# Nanobody substitutions against a class A beta-lactamase domain

A tyrosine on one of the target's helices stood out in the binding site, meeting the starting nanobody through both a hydrogen bond and nonpolar contact. The target was a class A beta-lactamase catalytic domain-containing protein from Actinomycetes, and the binder was a 122-residue VHH. All complexes were modelled, and all binding outcomes were predicted from them rather than measured.

Target sequence: MRSQTEWSILAVEADTGEVLIESDPDLLLPTASVGKVFLLHHLAELLDEDESLGRLLLRKDSVEPVADSGLWQHLDVPALTLNDCARLVGAVSDNLATNVLLDHVGLAPVQAVASRLAPGGSMLNDSVRDVRTPEDPPTLSLGCAADWVAYFRTPHPTVLSWLAPATDLSMVSSAFGLDPLAHTGPVPTDLANRLQVWSKTGTDDGVRAEVGLLDVAGRRAAYAVICRFEGEVVPVLGQMRAYGTLLLDVLQGG

Starting binder sequence: ELQLVESGGGLVQAGGSLTVSCAASGRTIFTLDLAWSRQAPGKERELVAGIDNYGVTLYADTVKGRFTISRDNAKNTLYLQMNSLKPEDTAMYYCAATDGTLGTGVENYDYWGQGTQVTVSG

The two are predicted to dock like this:
Amino acid sequence: MRSQTEWSILAVEADTGEVLIESDPDLLLPTASVGKVFLLHHLAELLDEDESLGRLLLRKDSVEPVADSGLWQHLDVPALTLNDCARLVGAVSDNLATNVLLDHVGLAPVQAVASRLAPGGSMLNDSVRDVRTPEDPPTLSLGCAADWVAYFRTPHPTVLSWLAPATDLSMVSSAFGLDPLAHTGPVPTDLANRLQVWSKTGTDDGVRAEVGLLDVAGRRAAYAVICRFEGEVVPVLGQMRAYGTLLLDVLQGG
Amino acid sequence: ELQLVESGGGLVQAGGSLTVSCAASGRTIFTLDLAWSRQAPGKERELVAGIDNYGVTLYADTVKGRFTISRDNAKNTLYLQMNSLKPEDTAMYYCAATDGTLGTGVENYDYWGQGTQVTVSG
């Protein structure tokens, strides 16, 4: 079991770059939906140049149907704004919204963003597919912890706003004690213990990954925990939660 | 029953290097999270470095960049490589282990060795 498990892990204090935890931070592994953050960053840069692009209506039927993560495949509405598609990608890793956005902006410009931001080789390789053939890229994305920690030290604020309502808190973030459906917004419930996370997860057979930014009472960690494994997923999720607990411990006592 | 025995301590000049080791017996360390701590005279025991059973490491701020923790599961041994030693590193160094999870406090660790003295002169 353990001999078939590979981790790429890094967490740093976001302001100083001080390493908090690490293991093989340059190891490239499959990261499934984590690579969608490169798409979100590209969109954010386009909106920096022309904010009105966010109101552009994009049609569901511009691409083939895709399954798994997301809500848009289950909704009757035939078109959403570019902003709402990005919100769905950030909040629920929406596969249909991802492919509509990629059809609109192109994969190549997103890959150019990844090449600029991720010198370790992290990349969005393809659109989302229900089935990959040998002629397709073998993974949706590849990533290493070092690249994603570097990104989340100085993330684009629009990308953070799209990630803030992320509902998948099942991995590292499961240690943070947040309500997955209601953890965003400026609600001062306990100023001394305020905790906020902006994260993106990736899930596939034998893949679990979470990358993000954690703020505990103003002290912030950029982190990435990426796992490729064979066998049972529940022990992997348990270990990812343990790394989340460790990260809180380091930030609070450190 | 797990037993932890440290070795390799000694006297070293400031700026020098030293490796301390911890041999485990009675049980394999493969599933354990491991740590080094130290206690200087008149001070409380403090965590220096930790390594989990997947190889994830953490370090106290005072030793980052100078100390390296490692484990060899086949030899049932934990190591601490100490470089650029300072007089402030003078302490009794203890090996520790837990069945639980890696943490930053000595209270996270259930099993302890007897210690090896490291003295940094100059």
């Amino acid at each position: 079991m353990r001999s078939q498990t590979e981790w790429s892990i890094l967490a740093v204090e976001a302001d100083t770059g001080e390493v908090l935890i690490e293991s093989d931070p340059d190891l490239l592994l499959p990261t499934a939906s984590v690579g969608k953050v490169f798409l979100l960053h590209h969109l954010a840069e386009l909106l920096d140049e022309d904010e009105s692009l966010g109101r552009l209506l994009l049609r569901k039927d511009s691409v083939e149907p895709v399954a798994d993560s997301g809500l848009w495949q289950h909704l009757d509405v035939p078109a959403l704004t570019l902003n709402d598609c990005a919100r769905l990608v950030g909040a629920v890793s929406d596969n249909l919204a991802t492919n509509v956005l990629l059809d609109h902006v192109g994969l190549a410009p997103v890959q150019a963003v990844a090449s600029r931001l991720a010198p370790g080789g992290s990349m969005l390789n393809d659109s989302v597919r229900d089935v990959r053939t040998p002629e397709d890229p073998p993974t949706l994305s590849l990533g290493c912890a070092a690249d994603w920690v570097a990104y989340f030290r100085t993330p684009h604020p629009t990308v953070l706003s799209w990630l803030a309502p992320a509902t998948d808190l099942s991995m590292v973030s499961s240690a943070f004690g947040l309500d997955p459906l209601a953890h965003t917004g400026p609600v001062p419930t306990d100023l001394a213990n305020r905790l906020q996370v902006w994260s993106k997860t990736g899930t596939d057979d034998g893949v679990r990954a979470e990358v993000g930014l954690l703020d505990v009472a103003g002290r912030r960690a950029a982190y990435a925990v990426i796992c490729r494994f064979e066998g049972e997923v529940v022990p992997v999720l348990g270990q990812m939660r343990a790394y989340g607990t460790l990260l809180l411990d380091v930030l609070q006592g450190g | 029953e797990l037993q932890l025995v440290e070795s390799g301590g000694g006297l070293v000049q400031a700026g020098g290097s030293l490796t301390v080791s911890c041999a485990a017996s009675g049980r394999t360390i493969f599933t354990l999270d491991l740590a080094w701590s130290r206690q200087a005279p008149g001070k409380e025991r403090e965590l220096v470095a930790g390594i989990d059973n997947y190889g994830v490491t953490l370090y106290a701020d005072t030793v980052k960049g100078r100390f390296t923790i490692s484990r060899d599961n086949a030899k049932n041994t934990l190591y601490l490589q100490m470089n650029s030693l300072k007089p402030e590193d003078t302490a009794m160094y203890y090996c520790a282990a837990t069945d639980g999870t890696l943490g930053t406090g000595v209270e996270n660790y259930d099993y302890w060795g007897q210690g090896t003295q490291v003295t940094v002169s100059g």

Numbering ran sequentially along each chain and followed no antibody scheme. Each round changed the template, meaning the best design up to that point, and was judged against it.

Round 1. Introducing L102→H into CDR3 sharply lowered predicted affinity. The leucine had only grazed the target's helical L246, yet with histidine the binder could not be placed reliably. So light a contact did not explain the loss, though a polar ring may have suited that nonpolar spot poorly or disturbed the loop. L102 stayed.

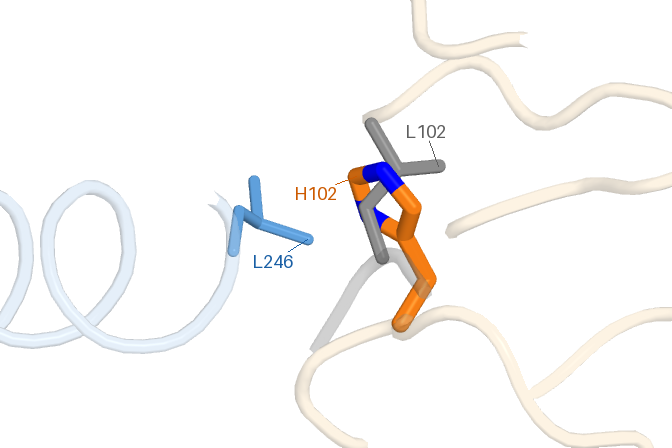
Binder L102→H beside target L246, with the old side chain gray, the new one orange and the target residue blue. Throughout, dashed lines are the polar contacts of just the one model drawn; the discussion ignores those that don't recur across predictions.

Round 2. With L58→F in place in CDR2, the binder was predicted to outperform the template. Leucine had rested against target L246, whereas phenylalanine reached both L246 and V250, a helical turn apart. The larger ring probably covered more of this hydrophobic patch. F58 joined the template.

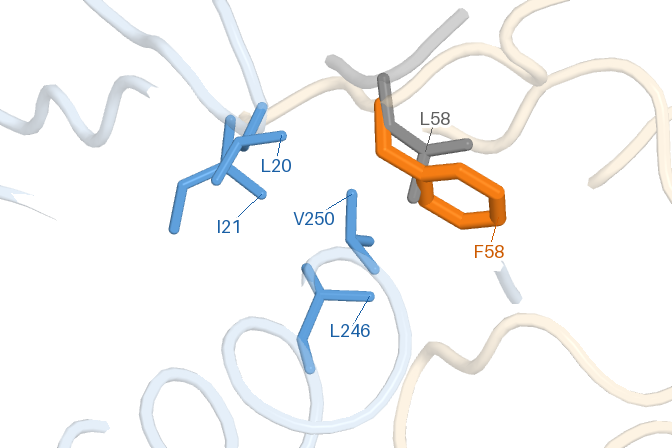
Binder L58→F with target L20, I21, L246 and V250.

Round 3. Once Y54→K was made in CDR2, the binder was expected to bind far more loosely. The tyrosine had lain against target T5, W7 and Q239, and the lysine variant gave no trustworthy binding arrangement. A flexible, charged chain was probably a poor replacement for a ring beside tryptophan. Y54 was retained.

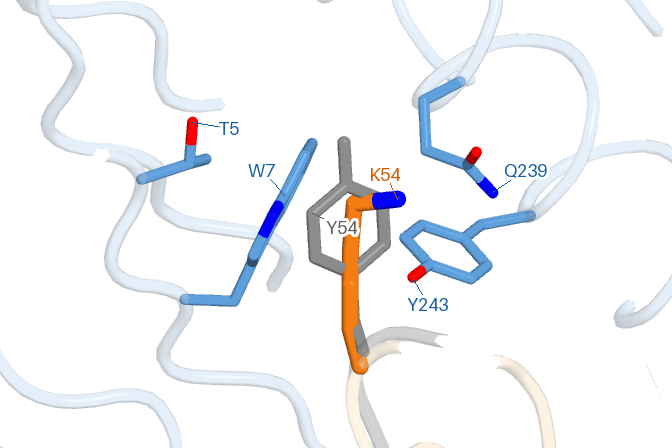
Binder Y54→K with target T5, W7, Q239 and Y243.

Round 4. The Y54→F variant was assessed next, and its predicted binding was far weaker than the template's. Phenylalanine met the same target residues, T5, W7 and Q239, so the contacts offered no explanation. The result suggested a role for the tyrosine hydroxyl, the only group removed. The template was unchanged.

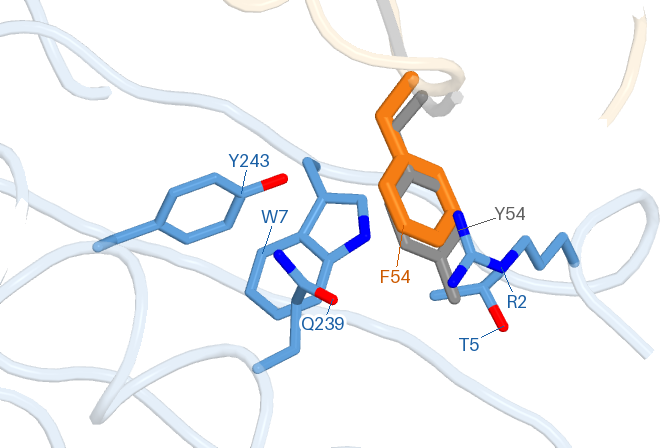
Binder Y54→F with target R2, T5, W7, Q239 and Y243.

Round 5. Introducing N53→E in CDR2 together with G105→K in CDR3 raised predicted affinity. Neither original residue had held a consistent contact with the target. E53 now made a backbone hydrogen bond to target R2, while K105 still had no regular partner. An acidic residue may have been welcome near that arginine, but neither substitution was tried alone, so neither could take the credit. Both were carried forward.

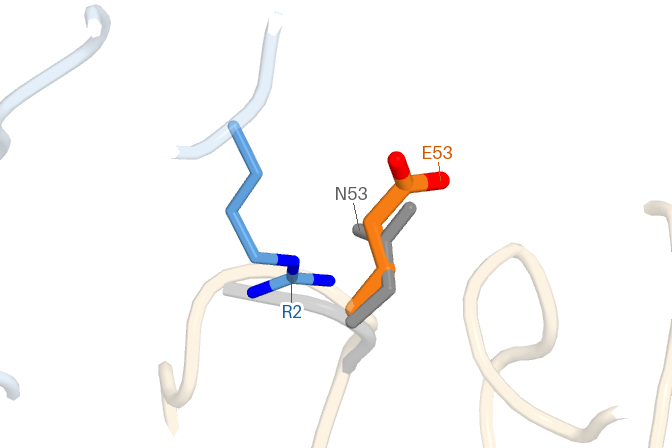
Binder N53→E with target R2.

Round 6. With V56→I in place in CDR2, the binder fell far below the template in predicted binding. Isoleucine kept valine's contacts with target S23 and Y243 and added I9, but binder E53 lost its backbone hydrogen bond to target R2. Fitting the bulkier side chain may have shifted the loop. The substitution was dropped.

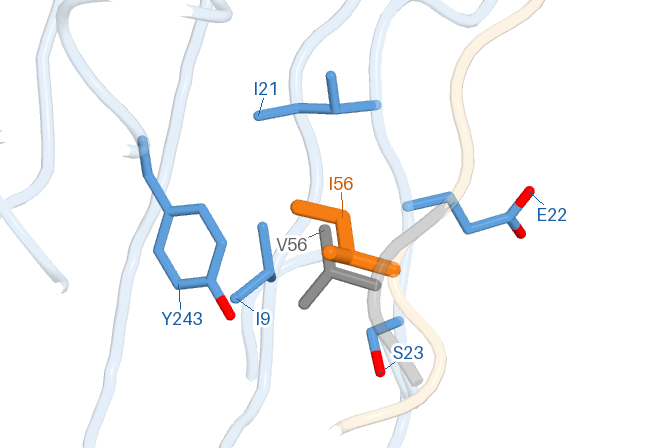
Binder V56→I with target I9, I21, E22, S23 and Y243.

Round 7. Once Y54→D was made, modelled binding became far looser. Aspartate formed a salt bridge with target R2 and still touched W7, but gave up T5 and Q239. Binder E53 lost its backbone bond to R2, and binder K64, in the framework, lost its salt bridge to target E18 while gaining contact with V19. The new charge pair apparently could not repay these losses, and Y54 stayed.

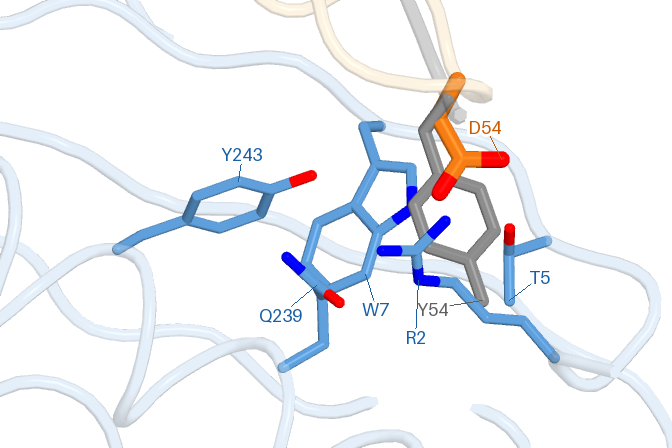
Binder Y54→D with target R2, T5, W7, Q239 and Y243.

Round 8. For the variant combining E53→D and T57→V in CDR2, computed binding was weaker than the template's. At position 53, a salt bridge to target R2 replaced the backbone hydrogen bond. V57 kept the backbone-to-backbone bond with target E22 and leaned on that residue, but lacked threonine's additional hydrogen bond to its backbone. Losing a polar partner for the strand may have mattered, although the two effects could not be separated. Neither substitution was kept.

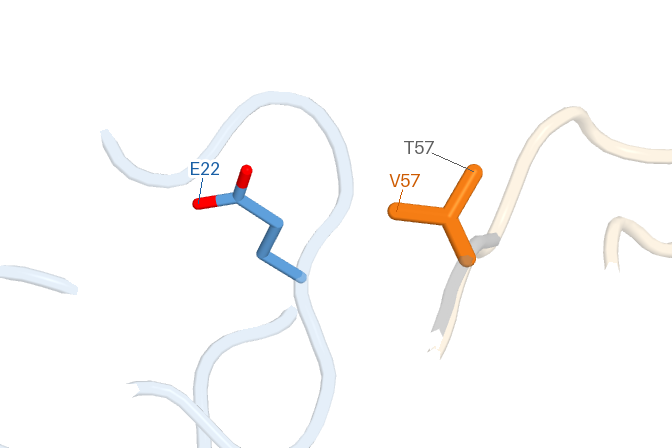
Binder T57→V with target E22.

Round 9. Introducing T101→Y into CDR3 increased predicted affinity. Threonine had touched only target A242, while tyrosine extended over G238, Q239 and A242. Glycine and alanine leave a shallow surface on a helix, which plausibly suited a broad, flat ring. Y101 entered the template.

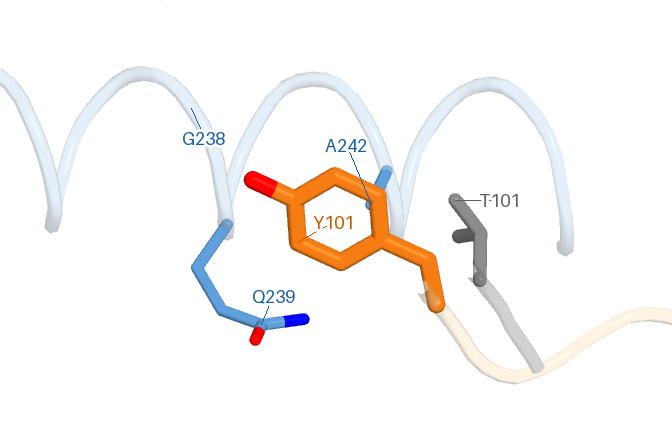
Binder T101→Y with target G238, Q239 and A242.

Round 10. With G55→S in place in CDR2, the binder roughly matched the template in predicted binding. Glycine had brushed target R2, E22 and S23, and serine brushed only the last two. The small side chain seemed to be tolerated without adding anything useful, and G55 remained.

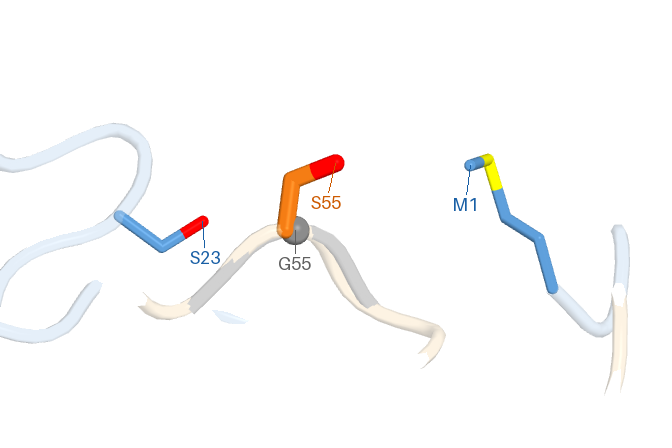
Binder G55→S with target M1 and S23.

Round 11. Once V56→L was made, the binder was predicted to bind more tightly. Leucine kept the contacts with target S23 and Y243 and added I9 and I21, spanning strands and helix. It branches farther from the backbone than valine or isoleucine, which may have let it reach these nonpolar residues without crowding its own loop. L56 was carried forward.

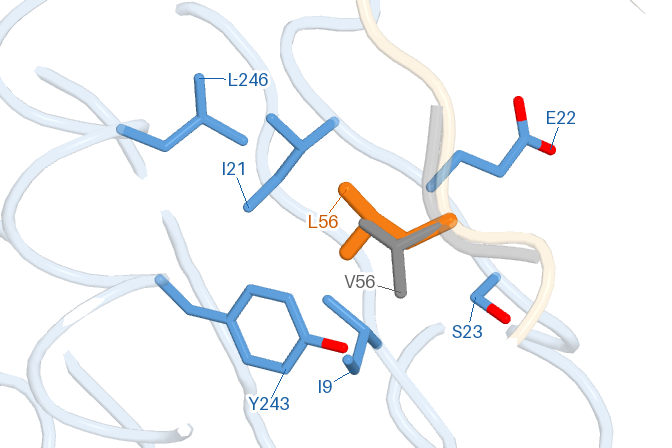
Binder V56→L with target I9, I21, E22, S23, Y243 and L246.

Round 12. The L56→I variant was then assessed, and its modelled binding was far weaker than the template's. Isoleucine touched all of leucine's partners plus target E22, but binder T57 lost its backbone-to-backbone hydrogen bond with E22. As in round 6, isoleucine came with the loss of a nearby bond, suggesting that its shape distorted CDR2. L56 stayed.

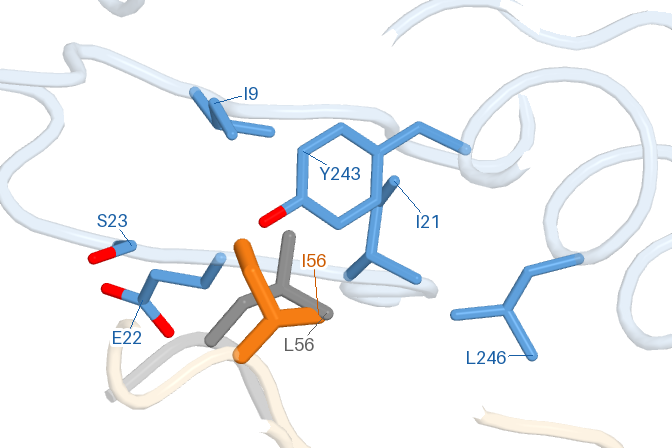
Binder L56→I with target I9, I21, E22, S23, Y243 and L246.

Round 13. Introducing D52→A into CDR2 greatly reduced predicted affinity. Aspartate had formed a hydrogen bond with target Y243, which alanine's methyl group could not supply, and the variant yielded no dependable complex. That bond probably helped anchor the loop. D52 was retained.

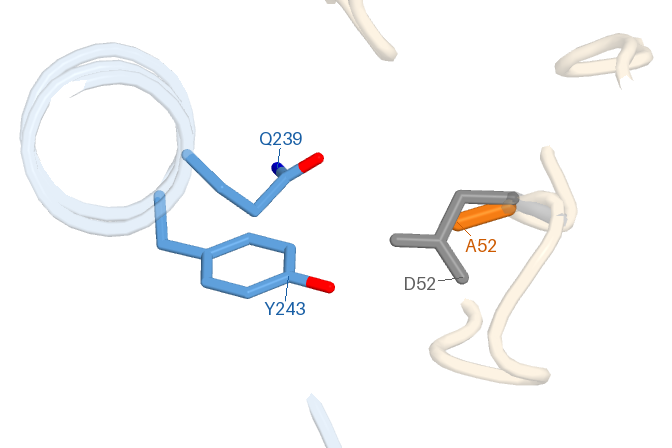
Binder D52→A, laid onto the earlier design's pose, with target Q239 and Y243.

Round 14. With Y54→D in place, this time alongside Y101 and L56, the binder was predicted to underperform the template. Aspartate kept contact with target W7 but lost T5 and Q239, while binder D33 gained a salt bridge to target R2. The setback was smaller than in round 7, but again a charge pair did not appear to replace the tyrosine's packing. Y54 stayed.

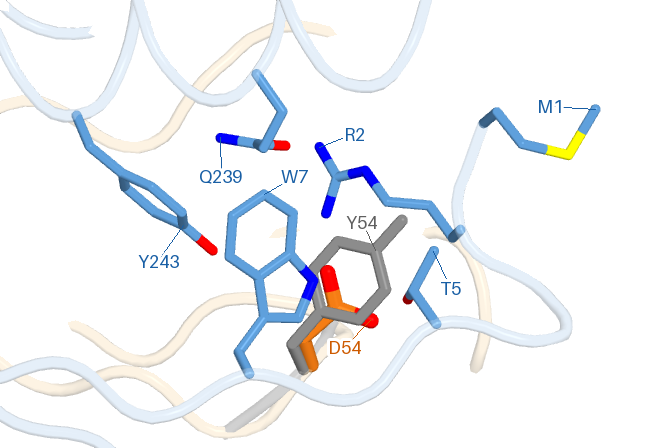
Binder Y54→D with target M1, R2, T5, W7, Q239 and Y243.

The best design overall was the template from round 11, carrying N53→E, V56→L, L58→F, T101→Y and G105→K. Its predicted binding was far better than the starting binder's, and its interface was modelled with confidence.

Final binder sequence: ELQLVESGGGLVQAGGSLTVSCAASGRTIFTLDLAWSRQAPGKERELVAGIDEYGLTFYADTVKGRFTISRDNAKNTLYLQMNSLKPEDTAMYYCAATDGYLGTKVENYDYWGQGTQVTVSG

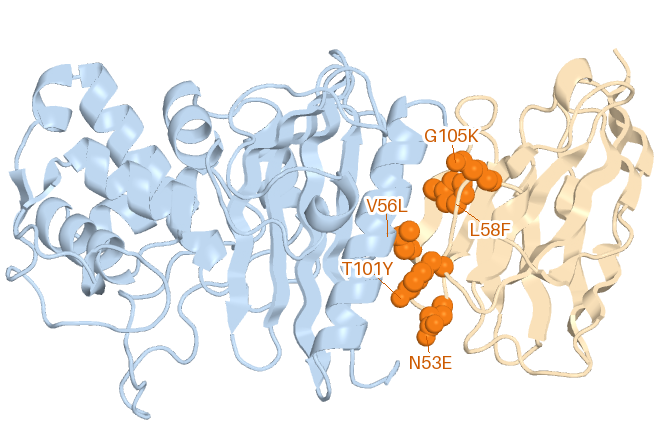
The whole final complex, with the target pale blue, the binder pale orange and side chains that differ from the start as orange spheres.

The predictions favored an interface carried mainly by binder CDR2: aspartate at 52 to hydrogen-bond with target Y243, tyrosine at 54 against T5, W7 and Q239, leucine at 56 among I9, I21, S23 and Y243, and phenylalanine at 58 over L246 and V250. In CDR3 they favored tyrosine at 101 on the target helix and leucine at 102, despite its slight contact. Binder E53 and K105 were favored as a pair. The best model also kept binder T57's backbone bond to target E22 and binder K64's salt bridge to target E18.

They argued against isoleucine at binder position 56, alanine at 52, histidine at 102, the D53 and V57 combination, and every replacement tried for Y54, even phenylalanine. Overall, they favored larger nonpolar or aromatic side chains where these extended the packing and left neighbouring hydrogen bonds intact.